User: The target is a type II toxin-antitoxin system RelE/ParE family toxin from Betaproteobacteria.

Target sequence: MNNLWRVQLTDRAEVDLISIKIWTTEKFGASQAAKYLEVITSALEDLMTGPEPIGSKSREEIGPNIRSLHVQRRGNKGRHLLVFKEARNQTIEVLRLLHDSMDLTRHSLESKIDQK

Starting minibinder sequence: QEPYYYYGPFLQLILDNPERSGDEPLRVALEYSNEEYLKKAIEELEKRGWKKVKETKEYVVYESPNGKYEVELWYRNQ

Predicted structure:
């Protein structure tokens, strides 16, 4: 039985991801950027367990059914949040990857989900 | 002039960084609104040794050579 969820990044989340890769490469070099990409993809893997992975938080201030999951795992360092929602067809839609120092409502206003 | 942009930045990152520590392949859905870009994405996957493991009228699935990724490629004409 295949009960795993798919992960899909929005266009904006893809831009966020490449920006993180570019910045990390410039700051710390390609080897460290690749290691950090593994931290991020490990967090994306947690989304395959369903829309409420362990450690995720509700983010009603951003919109209905929006949740976040911090990419930091035991033993790893990370400073980003995955901002995501449940989508149709057993898919988790990642809306943004934001630095954890950011004001989530300010940085997601142009992508607020509860707008028609 | 823009080979990365034919198949998008997330697929490019996966192709350039195929390793992961996870036990399960990461299952990713990718949507294309341009049929030519979808065709280029498929060509690049096959060139890099990815294998088609499923095909329906709506999407195709490729598995990476190391088994760490499964990507679903969807065409959405909008």

Advisor: All structures and outcomes here are computed predictions, not laboratory measurements.

User: What does L30T do to the binder?

Advisor: Leu30, on the binder's first strand, only grazes target Glu14. Predicted binding is weaker with threonine, so the parent sequence, meaning the best design so far, stays. Thr30 grazes the same residue, while binder Arg27 now meets target Arg6, where like charges may repel.

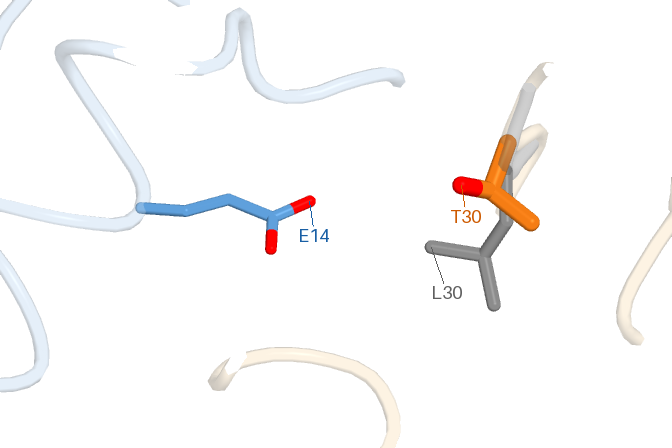
L30T beside target Glu14, with the old side chain gray, the new one orange and target residues blue. Only one of the repeated predictions is pictured each time, with dashes for its possible hydrogen bonds; the description keeps to bonds found in a majority of the models.

User: What about R20Y?

Advisor: Arg20, in a binder loop, forms a salt bridge with target Glu45. This mutant comes out far behind in the prediction. Tyrosine rests against target Thr41 and Glu45, but that probably cannot replace the charge pairing.

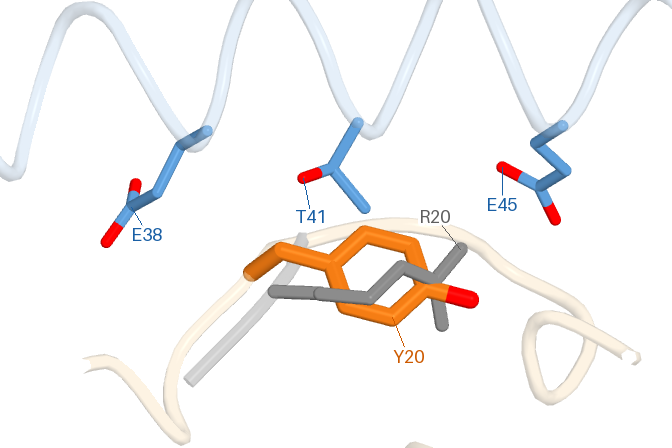
R20Y with target Glu38, Thr41 and Glu45.

User: And F10M?

Advisor: Phe10, on the binder's first helix, contacts target Leu9, Glu14 and Leu17, with a backbone hydrogen bond to Glu14. The mutant is expected to be a weaker binder. Methionine loses that bond and the Leu17 contact, suggesting that a flexible chain fills this spot less well than the ring.

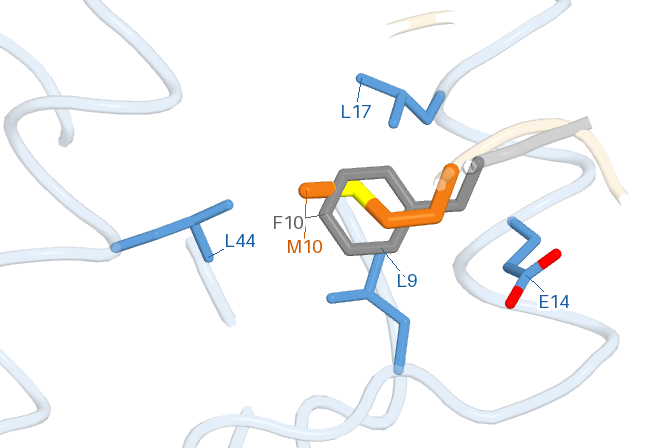
F10M with target Leu9, Glu14, Leu17 and Leu44.

User: How do E19D and L26M fare together?

Advisor: Binder loop residue Glu19 brushes target Glu38, while Leu26, on the first strand, lies against target Thr41, Leu44, Glu45 and Met48. Predicted binding is stronger, and this becomes the parent sequence. Asp19 makes no lasting contact, and Met26 keeps all those partners but Thr41. Binder Phe10 shifts toward target Val7, and binder Asp16 gains a salt bridge to target Lys21. Methionine's flexibility may let the interface settle, though neither change is tested alone.

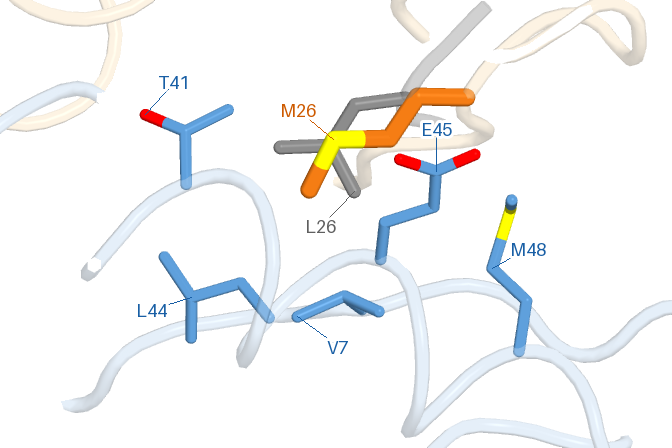
L26M with target Val7, Thr41, Leu44, Glu45 and Met48.

User: What happens with Q1N and Y69R?

Advisor: Gln1, at the binder's tip, has no stable contact, and Tyr69, on its fourth strand, skims target Thr41. Predicted binding is much weaker. The mutant cannot be placed reliably on the target, so contacts offer no explanation.

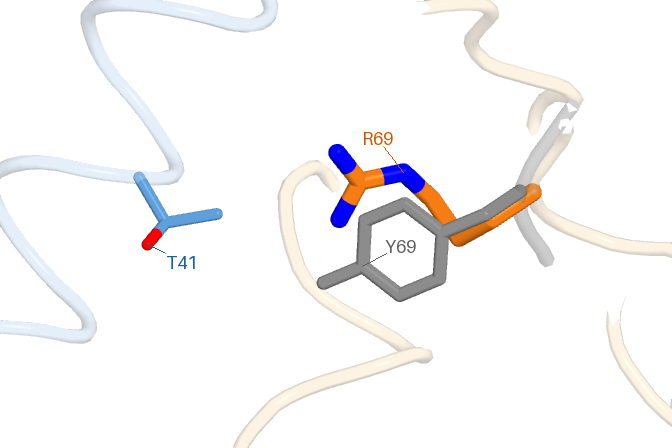
Y69R laid onto the parent's pose, near target Thr41.

User: What about A29V?

Advisor: Ala29, on the binder's first strand, pairs its backbone with target Val7 and touches target Gln8. Valine comes out ahead in the prediction and joins the parent sequence. It keeps both interactions and adds target Arg6. Its branched side chain suits a strand and probably covers the neighboring target strand better.

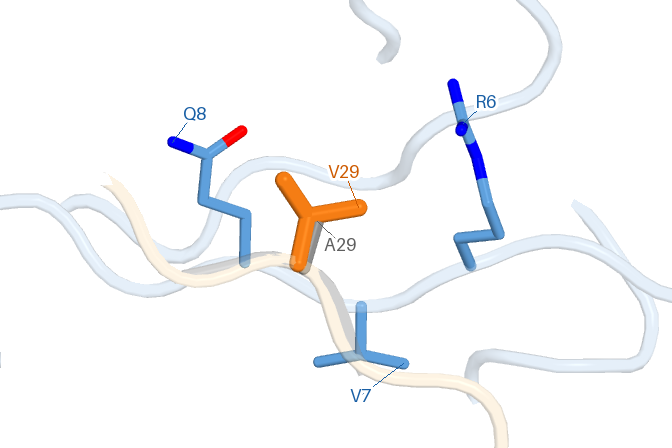
A29V with target Arg6, Val7 and Gln8.

User: And M26R with R76L?

Advisor: Binder Met26 sits against target Leu44, Glu45 and Met48, whereas Arg76, on the binder's fourth strand, has no regular partner. The pair falls far behind in the prediction, with no dependable bound structure. A charge may be unwelcome on that largely nonpolar patch, but R76L could also contribute.

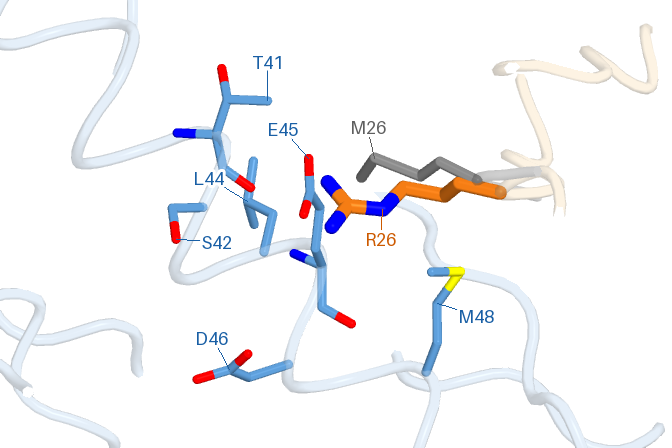
M26R laid onto the parent's pose, near target Leu44, Glu45 and Met48.

User: What do L13V and V29T do?

Advisor: Leu13, on the binder's first helix, touches target Leu17 and Leu37, and binder Val29 lies along target Arg6 to Gln8. A weaker binder is expected. Val13 reaches both leucines, and Thr29 keeps the backbone pairing while hydrogen bonding to Arg6. Reduced nonpolar bulk at either position could be responsible, as could binder Arg27 bringing its charge near Arg6.

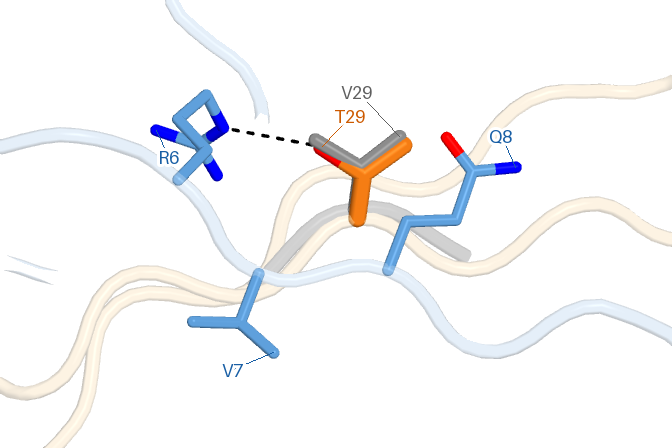
V29T with target Arg6, Val7 and Gln8.

User: How about R20K with L30Y?

Advisor: Binder Arg20 pairs with target Glu45, and binder Leu30 hardly reaches target Glu14. The mutant comes out behind in the prediction. Lys20 retains the salt bridge and Tyr30 remains peripheral, so their contacts do not explain the decline.

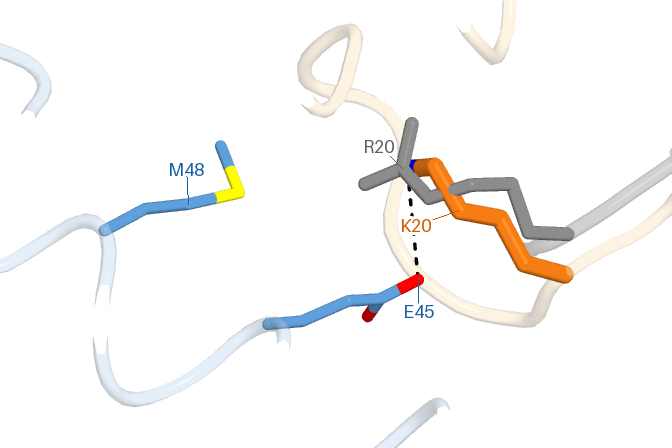
R20K with target Glu45 and Met48.

User: What does E24L do?

Advisor: Glu24, in a binder loop, leans on target Leu4. Predicted binding is about the same, and the parent sequence stays. Leucine touches that same residue, which suggests the contact does not depend on charge.

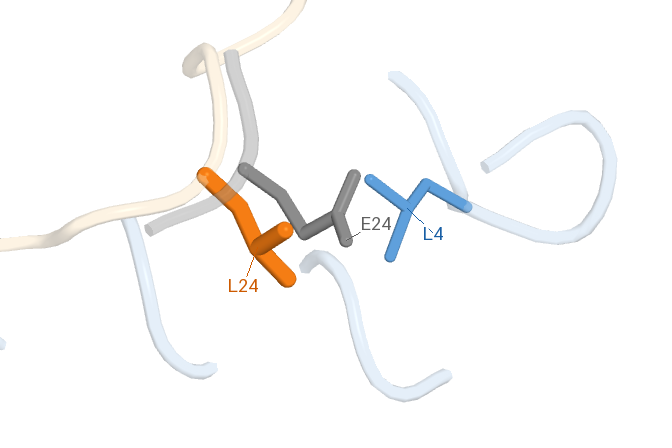
E24L beside target Leu4.

User: And F10Y with R20K?

Advisor: Binder Phe10 now nestles against target Val7, Leu9 and Leu44, while binder Arg20 bridges to target Glu45. This is expected to be a much weaker binder. Tyr10 trades Val7 for target Leu17, and Lys20 touches Glu45 without a salt bridge. Both the missing bridge and a hydroxyl among nonpolar residues are plausible costs.

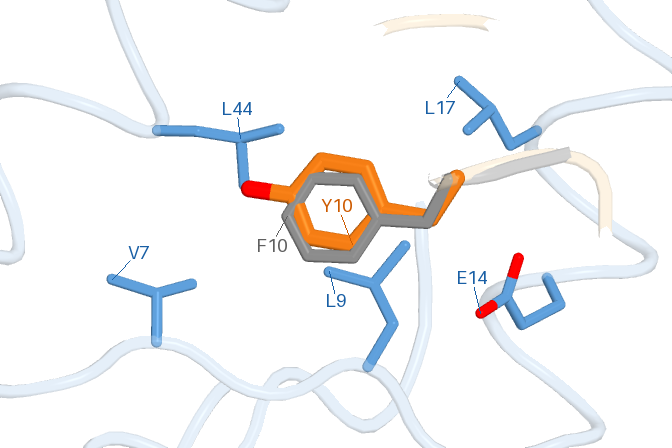
F10Y with target Val7, Leu9, Glu14, Leu17 and Leu44.

User: What about Q1R and L13F?

Advisor: Binder Gln1 has no settled contact, and binder Leu13 meets target Leu17 and Leu37. Predicted binding is far weaker. Arg1 finds no partner, while Phe13 keeps both leucines and adds target Thr41. The ring may crowd the target helix, although the contacts do not establish that.

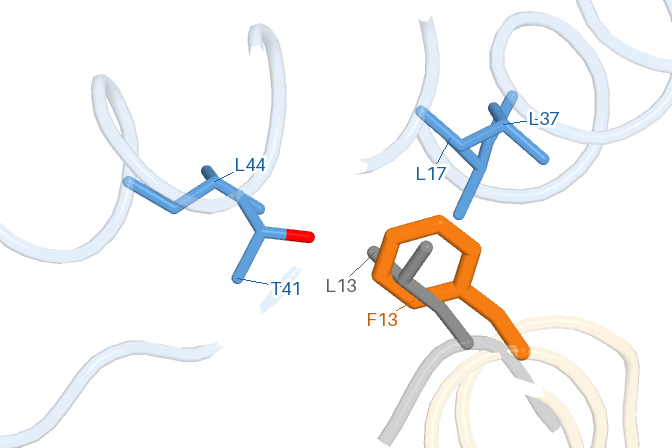
L13F with target Leu17, Leu37, Thr41 and Leu44.

User: How do D16E and R27P compare with the parent?

Advisor: Asp16, on the binder's first helix, now only brushes target Lys21. Arg27, on its first strand, touches target Arg6 and pairs backbones with target Val7. The prediction is essentially level, so neither change is kept. Glu16 forms a salt bridge with Lys21, and Pro27 adds target Leu4 and Met48. The backbone bond survives, presumably because it uses the carbonyl, which proline retains.

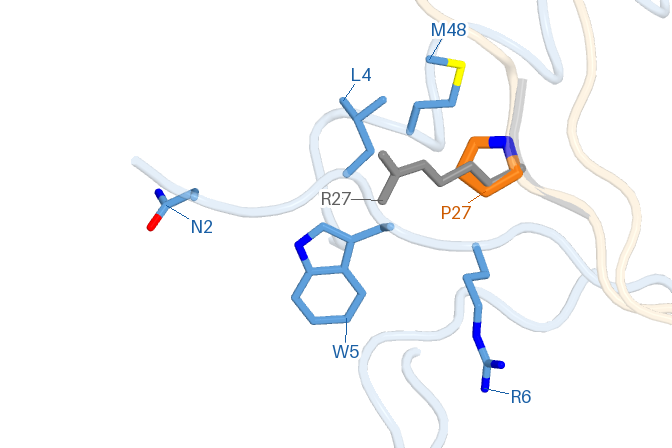
R27P with target Leu4, Trp5, Arg6 and Met48.

User: What happens with M26F and V29A?

Advisor: Binder Met26 contacts target Leu44, Glu45 and Met48, and binder Val29 covers target Arg6 and Gln8. Predicted binding hardly moves, leaving the parent sequence in place. Phe26 adds target Val7 and Thr41, while Ala29 loses Arg6. Since valine earlier outdid alanine, the ring may be offsetting that reversal.

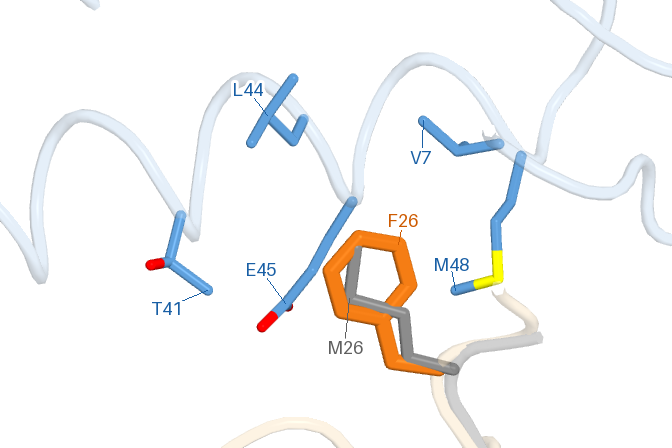
M26F with target Val7, Thr41, Leu44, Glu45 and Met48.

User: And E31N?

Advisor: Glu31, on the binder's first strand, lightly touches target Gln8. The mutant roughly ties in the prediction and is not kept. Asn31 hydrogen bonds to Gln8, perhaps merely replacing bonds to water.

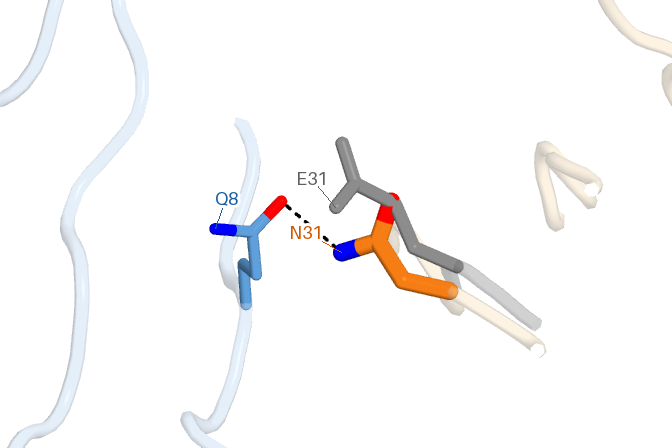
E31N beside target Gln8.

User: What do Y4W and N17A do?

Advisor: Both sit in binder loops, Tyr4 against target Ile18 and Asn17 against target Glu38. Expected binding is similar, so the parent sequence stands. Trp4 stays on Ile18, Ala17 skims target Thr41, and binder Pro18 takes over the Glu38 contact, possibly making an even exchange.

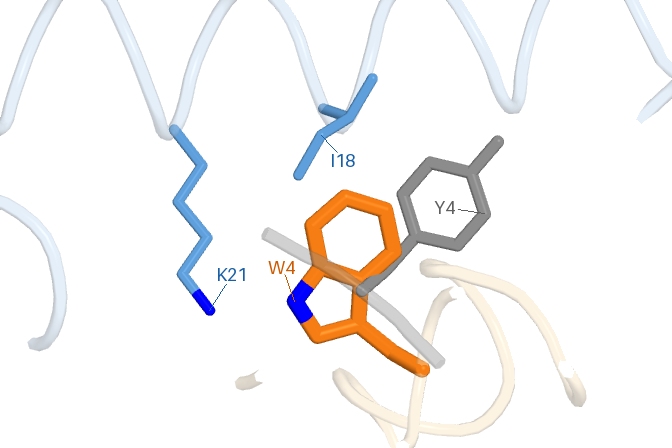
Y4W with target Ile18 and Lys21.

User: How about G22P with E24L?

Advisor: In the loop before the binder's first strand, Gly22 grazes target Glu45 and Glu24 touches target Leu4. The mutant is expected to be a stronger binder and becomes the parent sequence. Pro22 presses on Glu45, and Leu24 moves to target Met48 and Thr49. Binder Arg20 adds a salt bridge to target Glu38, and binder Tyr69 hydrogen bonds to Glu45. Because E24L alone made little difference, proline probably helps by shaping the loop, perhaps positioning the leucine too.

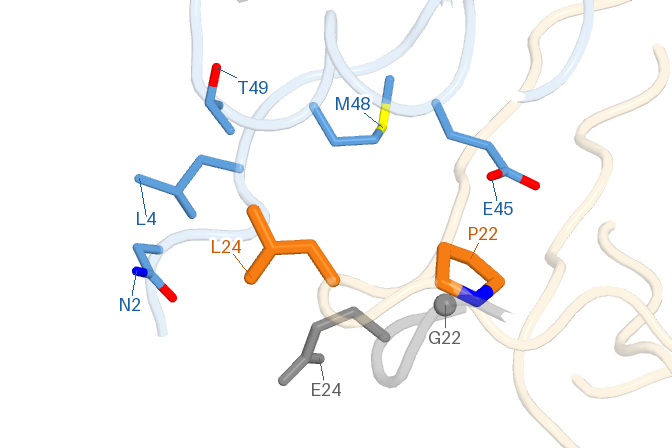
G22P and E24L with target Leu4, Glu45, Met48 and Thr49.

User: Which design is best overall?

Advisor: That mutant, carrying E19D, G22P, E24L, L26M and A29V. Its predicted binding is far stronger than the starting design's, and its interface is modelled with confidence.

Final sequence: QEPYYYYGPFLQLILDNPDRSPDLPMRVVLEYSNEEYLKKAIEELEKRGWKKVKETKEYVVYESPNGKYEVELWYRNQ

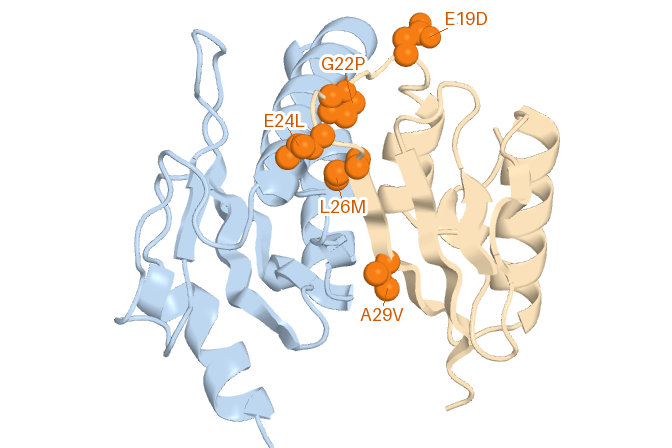
The final complex, target pale blue and binder pale orange, with side chains that differ from the start as orange spheres.

User: What does this target want from a binder?

Advisor: The predictions favor a binder strand whose backbone at positions 27 and 29 pairs with target Val7, with valine at 29 covering target Arg6 and Gln8. They favor nonpolar side chains nearby: binder Phe10 against target Val7, Leu9 and Leu44, binder Leu13 against target Leu17 and Leu37, and methionine or perhaps phenylalanine at binder position 26 against target Leu44 and Met48. In the binder's loop, they favor Arg20 for the target's acidic Glu38 and Glu45, and Pro22 together with Leu24.

They disfavor methionine at binder position 10, tyrosine at 20 and threonine at 30. Tyrosine at 10, resizing Leu13, lysine at 20, threonine at 29 and arginine at 26 or 69 also look risky, though that evidence comes from paired changes. An added polar contact at the edge, as at binder position 31, brings no clear predicted gain.